# Redesigning a nanobody against a Parcubacteria Nudix hydrolase domain protein

Our target is a Nudix hydrolase domain-containing protein from the Parcubacteria group: MKIRVRAVIVVNGLILLIHRIKEGLEYWVFPGGGVEESDRSPEQALERECLEEIGVVVRVDNVFADEIKEDVAERELFYRCEILSGEVGTGKGPEFQPGSNYKGTYDFQWIPVAELGRYDAKPETIKNKVIEEVT

Our starting binder is this nanobody: DVQLVESGGGLVQAGGSLGLSCAASGTISNYLSVGWYRQAPGKQREMVATSNDAGITNYADSAKGRFTISRDNAKNTVYLQMNSLKPEDTAVYYCNYFPLRPGGRAKLYWGQGTQVTVSS

A model of the two together, with the target as the first chain:
Amino acid sequence: MKIRVRAVIVVNGLILLIHRIKEGLEYWVFPGGGVEESDRSPEQALERECLEEIGVVVRVDNVFADEIKEDVAERELFYRCEILSGEVGTGKGPEFQPGSNYKGTYDFQWIPVAELGRYDAKPETIKNKVIEEVT
Amino acid sequence: DVQLVESGGGLVQAGGSLGLSCAASGTISNYLSVGWYRQAPGKQREMVATSNDAGITNYADSAKGRFTISRDNAKNTVYLQMNSLKPEDTAVYYCNYFPLRPGGRAKLYWGQGTQVTVSS
């Protein structure tokens, strides 16, 4: 089973999402990535991903959503997280390095949860859960 | 770097009012939001009021109708006016600033806190 971990990070009613533009397609996704063999747990994997991709140290709180796609043997875990330290946007992932071969664009955006319904944030089920449950 | 200093806390009788202020030092060119939070002994820190750069404010249910967040951009200062205070409002109150930096960077700054005690 392939496991992915995603961060639900909300500060002052603003949610952190990754804005992507690739070949005319525009959408927003939750930060995170795959769990690796060296990770001791899904929570530790998410701590690692937040530091590497975003540049922040987080405390991983409760599971926000747990989506299992049995037909493709995939699981996606969404956790509420609190930023303890660091600065968003200082991560060292490939999309932020000069000279990267990445052909799309992305950046981190803080979007008011109250306005999230206007954004093509994926997955749609998780977007709707944020709108309904997070203030 | 930014330092935040809260002031205005103290002891007040139930039904009374207090005005808190949070002054930011250093250079802040932009912000995404400002907020007030509180933490009572043995409880988790909770949001009280927030205001974003679009002027949208949010209040916890416990604060609605009694508390007002405002700011003075010229002074880099955020305020929380607290009216009709109740003993359950007793807590350490923290402000935060969430400035936007070049390249979409954002860092959350917290103050050290100011004690508010509401006596019955």
């Amino acid at each position: 089973m392939k496991i992915r971990v995603r961060a639900v990070i909300v500060v002052n009613g603003l949610i952190l999402l990754i804005h992507r533009i690739k070949e005319g397609l525009e959408y927003w996704v939750f930060p995170g990535g795959g769990v690796e063999e060296s990770d001791r747990s899904p929570e530790q994997a998410l701590e690692r991903e937040c530091l590497e991709e975003i540049g922040v140290v987080v405390r991983v709180d409760n599971v926000f959503a747990d989506e299992i796609k049995e037909d493709v043997a995939e699981r996606e875990l969404f956790y509420r997280c609190e930023i303890l330290s660091g600065e968003v946007g200082t991560g060292k992932g490939p999309e932020f390095q000069p000279g990267s071969n990445y052909k799309g664009t992305y950046d981190f955006q803080w979007i008011p949860v109250a306005e999230l319904g206007r954004y093509d944030a994926k997955p749609e089920t998780i977007k709707n859960k944020v709108i309904e449950e997070v203030t | 770097d930014v330092q935040l200093v809260e002031s205005g806390g103290g002891l007040v009788q139930a039904g009374g009012s207090l005005g808190l202020s949070c002054a930011a030092s250093g250079t802040i060119s932009n912000y995404l939001s400002v907020g007030w939070y509180r933490q009572a002994p043995g409880k988790q820190r909770e949001m009280v009021a927030t205001s974003n750069d679009a002027g949208i404010t949010n209040y916890a249910d416990s604060a609605k109708g009694r508390f007002t967040i405002s700011r003075d951009n010229a002074k880099n200062t955020v305020y929380l006016q607290m009216n009709s205070l109740k003993p359950e409002d007793t807590a350490v109150y923290y402000c935060n600033y969430f400035p936007l930096r070049p390249g979409g960077r954002a860092k959350l700054y917290w103050g050290q806190g100011t004690q508010v005690t509401v006596s019955s």

Let's look at the site. The target's strands present a hydrophobic patch of V11, L14, W110 and P112. Its loops supply polar N12 and the stretch from G86 to T90, including acidic E87, while a helix adds E115.

Both chains are numbered sequentially, without an antibody numbering scheme. Every structure and binding effect we discuss is computed, and none is measured at the bench. We compare each variant with the current lead, initially the starting nanobody.

## F98G

We begin in the binder's CDR3, where F98 rests against target V11, L14 and W110. With glycine here, predicted binding is weaker. G98 only grazes target V11 and N12. Binder P99 and L108 pick up contacts, but binder L32 loses target W110, and binder R101 loses its salt bridge to target E87. The neighbors apparently cannot replace the ring, so F98 stays.

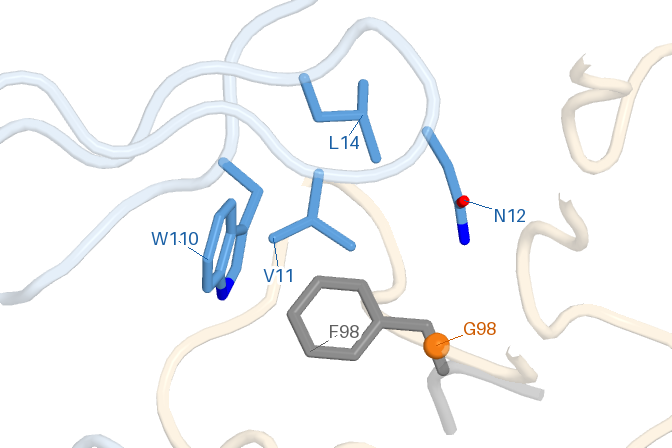
F98G with target V11, N12, L14 and W110, showing the old side chain in gray, the new residue in orange and the target in blue. In every panel, a dashed line is a polar contact in that particular model; the description keeps to bonds found in a majority of the models.

## L108W

Further along CDR3, L108 touches target V11, and this variant makes it tryptophan. Predicted binding is far weaker, and the nanobody has no reliable placement. The indole may be too bulky, though we have no trustworthy contacts to check. We keep leucine.

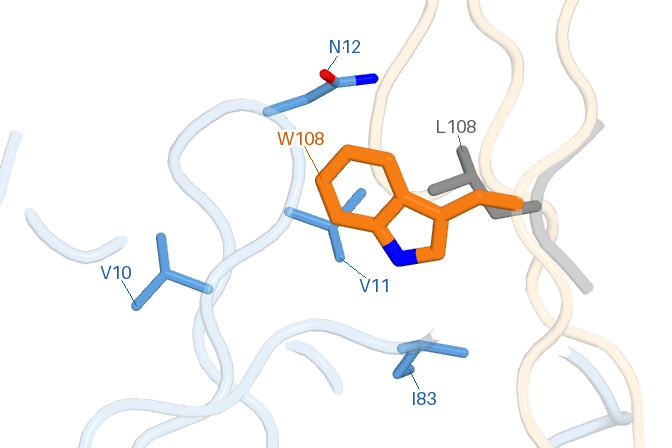
L108W laid onto the earlier design's pose, with target V10, V11, N12 and I83.

## A106N

A106, also in CDR3, forms a backbone-to-backbone hydrogen bond with target V88 and leans on target W110. Asparagine makes predicted binding weaker. Yet it preserves both interactions and adds a hydrogen bond to W110, so the contacts don't explain the loss. Perhaps fitting a larger polar group costs more than the bond repays. Alanine stays.

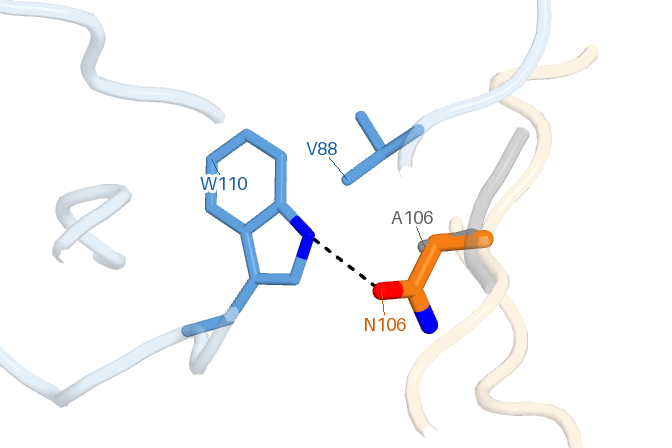
A106N with target V88 and W110.

## Y31I

Now to CDR1, where Y31 has no consistent contact with the target. When it becomes isoleucine, predicted binding is stronger. I31 has no consistent contact either, but binder I56 now meets target E115. Any benefit is probably indirect, perhaps through how the loops settle. Y31I enters the current lead.

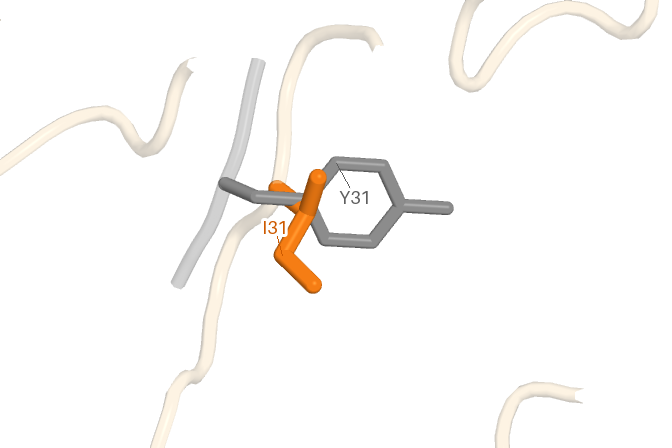
Y31I, with no target residue close enough to draw.

## R105A

In the current lead, CDR3's R105 lies against target E87 and G89 and forms a salt bridge with E87. Trimming it to alanine gives weaker predicted binding. A105 merely brushes target E87, V88 and T90, and binder A106 loses its packing against target W110. Reach and positive charge both plausibly matter, and we retain arginine.

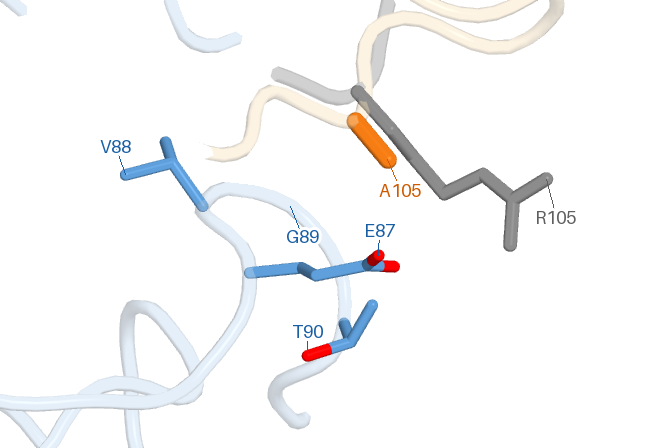
R105A with target E87, V88, G89 and T90.

## A106I

We return to binder A106, beside target V88 and W110, this time with isoleucine. Predicted binding is far weaker, and no dependable pose emerges. Taken with asparagine, this suggests limited room where the two backbones pair. The substitution is dropped.

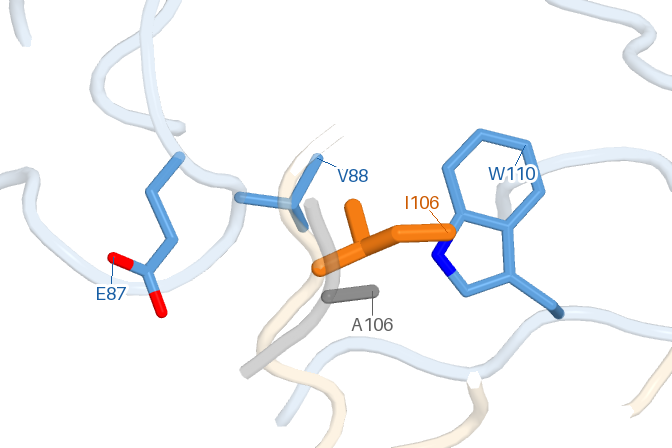
A106I with target E87, V88 and W110.

## D53Y

Over in CDR2, D53 makes no lasting target contact, and here it becomes tyrosine. Predicted binding comes out stronger. Y53 lies against target L14 and P112 and hydrogen-bonds to the backbone of target W110. Binder N52 also reaches L14, although framework R45 loses its salt bridge to target E82. The likely gain is a ring that covers more hydrophobic surface while its hydroxyl finds a partner. We carry D53Y forward.

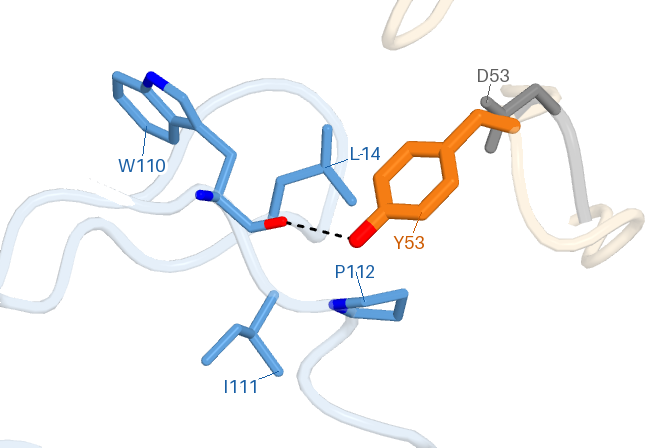
D53Y with target L14, W110, I111 and P112.

## S33A

CDR1's S33 touches target N12 and hydrogen-bonds to it. What happens with alanine? Predicted binding is weaker. A33 contacts target N12 and L14, but the hydrogen bond is gone, suggesting that the hydroxyl is worth more than the added nonpolar contact. Serine remains.

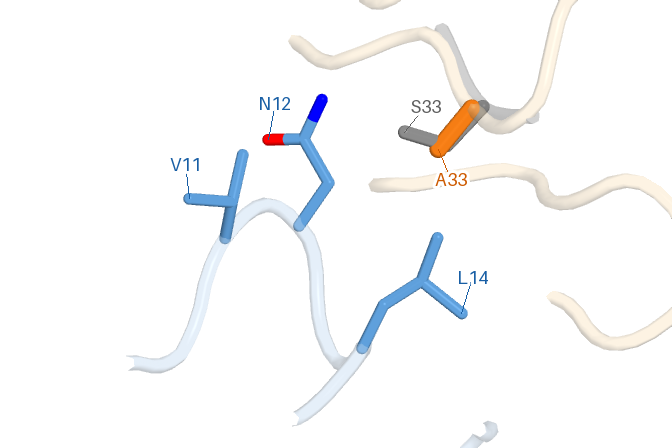
S33A with target V11, N12 and L14.

## N52D

N52 in CDR2 now sits against target L14, and aspartate gives it a negative charge in a similar shape. Predicted binding is essentially unchanged. D52 touches target L14 and P112 without forming a salt bridge, so shape may count for more than charge here. The current lead keeps N52.

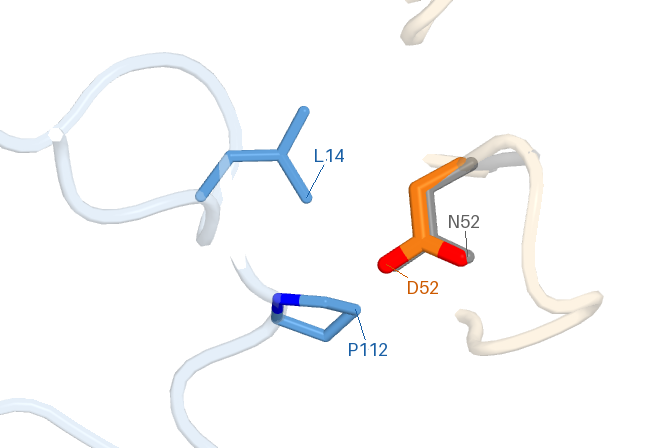
N52D with target L14 and P112.

## R101K+A106T+K107R

Three CDR3 substitutions arrive together. Beforehand, binder R101 and K107 both touch target E87, with R101 forming a salt bridge, while binder A106 pairs with target V88 and touches W110. The combination has stronger predicted binding and becomes the current lead.

K101 preserves the salt bridge to E87, and R107 adds its own. T106 retains alanine's contacts and gains a hydrogen bond to W110. Asparagine makes that bond too, so threonine may simply fit more comfortably. Either new interaction could help, but we cannot credit any one substitution.

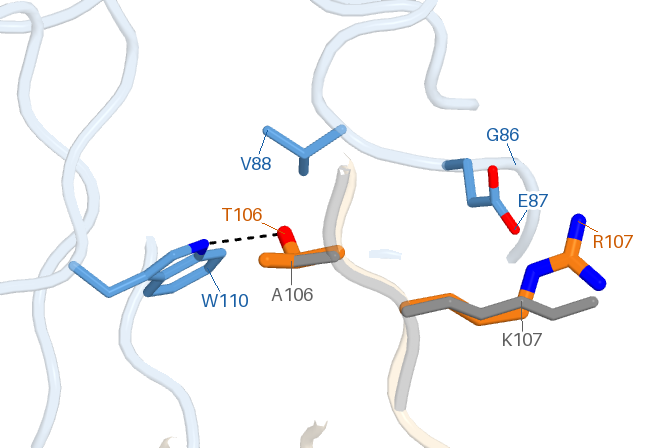
A106T+K107R with target G86, E87, V88 and W110.

## L32Y+F98W+K101Y

This variant puts large aromatics at three binder positions. L32 in CDR1 touches target W110, F98 covers target V11, L14 and W110, and K101 pairs with target E87. Predicted binding is far weaker, with no credible arrangement of the complex. Crowding around W110, the lost positive charge, or both could be responsible. None of the three goes forward.

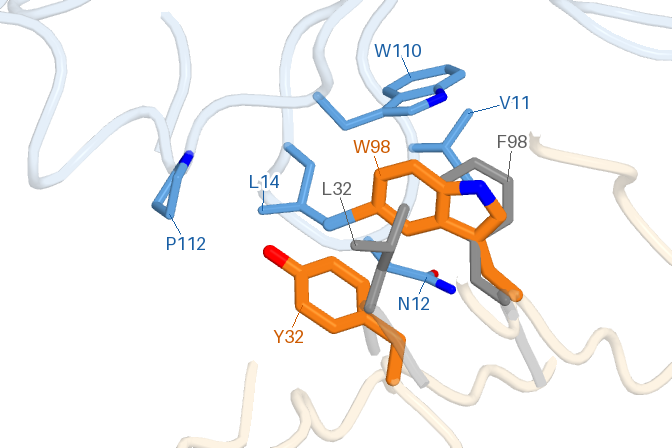
L32Y+F98W with target V11, N12, L14, W110 and P112.

## R105K

Binder R105 currently forms a salt bridge with target E87 and rests on G89 and T90. Lysine leaves predicted binding about the same. K105 touches target E87 and T90 without the salt bridge. Recalling alanine, we can infer that a long, positive side chain matters more than that particular bond. We stay with arginine.

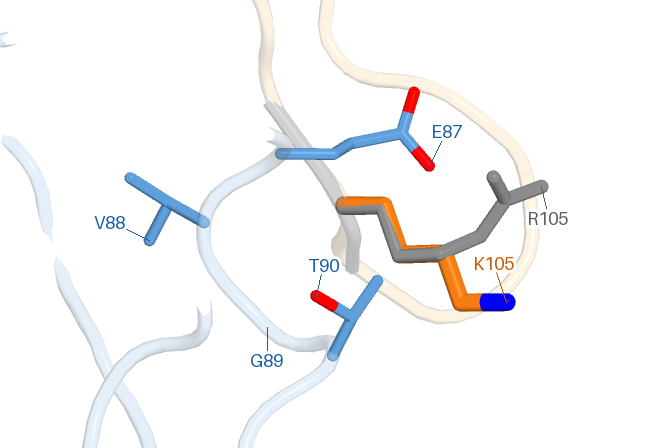
R105K with target E87, V88, G89 and T90.

## T106S

Binder T106 hydrogen-bonds to target V88 and W110 and also packs against W110. Serine removes its methyl group, and predicted binding holds roughly level. The hydrogen bonds survive, while the packing goes, as does binder R107's salt bridge to target E87. Neither lost contact seems essential, and a compact residue appears to suffice. Threonine remains in the current lead.

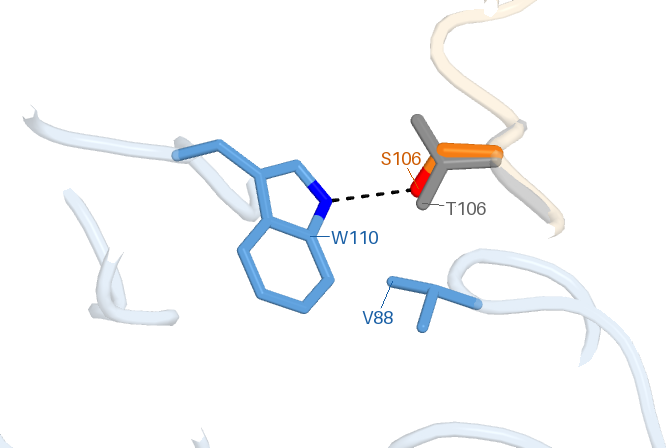
T106S with target V88 and W110.

## S33R

Back in CDR1, S33, a hydrogen-bond partner of target N12, becomes arginine. The result is far weaker predicted binding, and the pose is too uncertain to read. Binder Y37, T50 and N96 also gather around N12, so a long, charged side chain probably has little room. We keep serine.

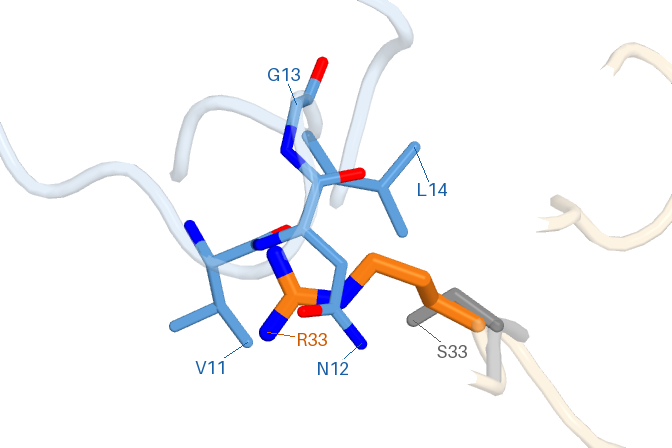
S33R laid onto the earlier design's pose, with target V11, N12, G13 and L14.

## L32M

Next door, binder L32 leans on target W110. With methionine in its place, predicted binding is weaker. M32 still touches W110, so the contacts offer no clear explanation. Leucine's branched, less flexible side chain may fit the ring better, and it stays.

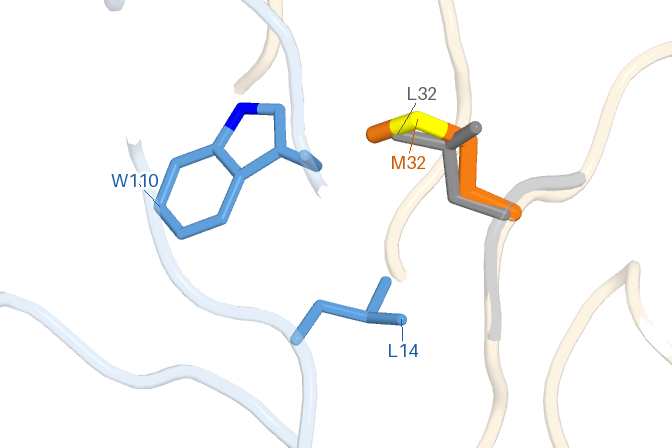
L32M with target L14 and W110.

## A54S

A54 in CDR2 only skims target P112 and E115, and serine gives it a hydroxyl. We see little change in predicted binding. S54 does hydrogen-bond to target E115, but at the edge of the interface that may just replace a bond to water. The substitution is not adopted.

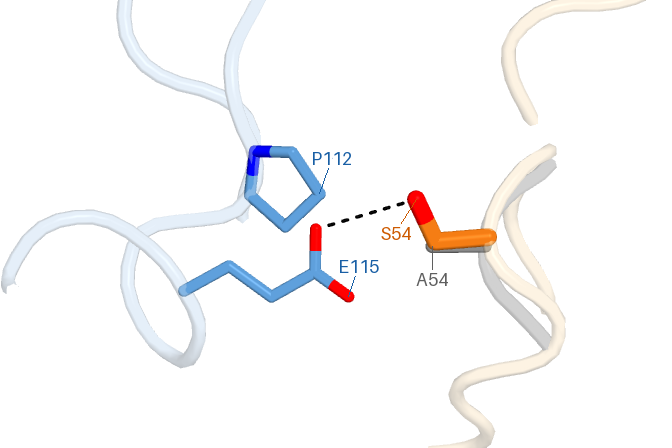
A54S with target P112 and E115.

## Y31I+D53Y+R101K+A106T+K107R

The best design overall carries these five substitutions, and its sequence is: DVQLVESGGGLVQAGGSLGLSCAASGTISNILSVGWYRQAPGKQREMVATSNYAGITNYADSAKGRFTISRDNAKNTVYLQMNSLKPEDTAVYYCNYFPLKPGGRTRLYWGQGTQVTVSS

Its predicted binding is far stronger than the starting nanobody's, and its interface is modelled with confidence, although binder D1 sits near the like charge of target E87.

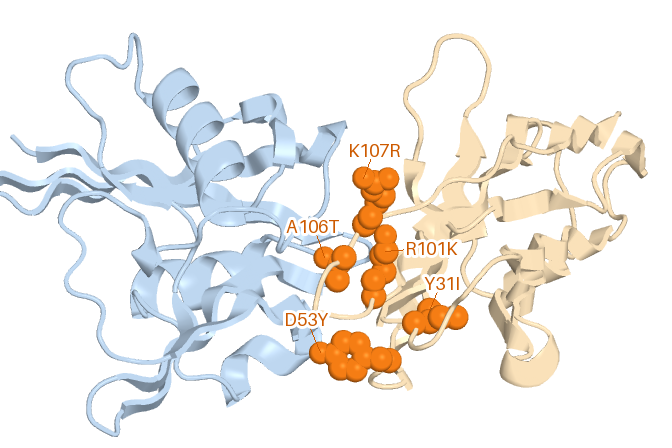
The whole final complex, with the target in pale blue, the binder in pale orange and side chains that differ from the start as orange spheres.

So what does this target want? The predictions favor close hydrophobic cover over target V11, L14, W110 and P112. The binder supplies it with phenylalanine at 98, leucines at 32 and 108, isoleucine at 56, and a tyrosine at 53 that also bonds to the target's backbone. Isoleucine at 31 seems to help indirectly.

Around target N12, they favor a small hydrogen-bonding serine at binder position 33, alongside Y37, T50 and N96. Near target E87, they favor long, positive side chains at binder positions 101, 105 and 107. Position 106 should stay compact, with threonine or serine, and keep its backbone paired with target V88.

The predictions argue against stripping the side chain at 98 or 105, removing the hydroxyl at 33, using methionine at 32, or putting bulky residues at 33, 106 or 108. The combined aromatic substitutions at 32, 98 and 101 are also disfavored. And as A106N and A54S show, an extra hydrogen bond does not by itself make predicted binding stronger.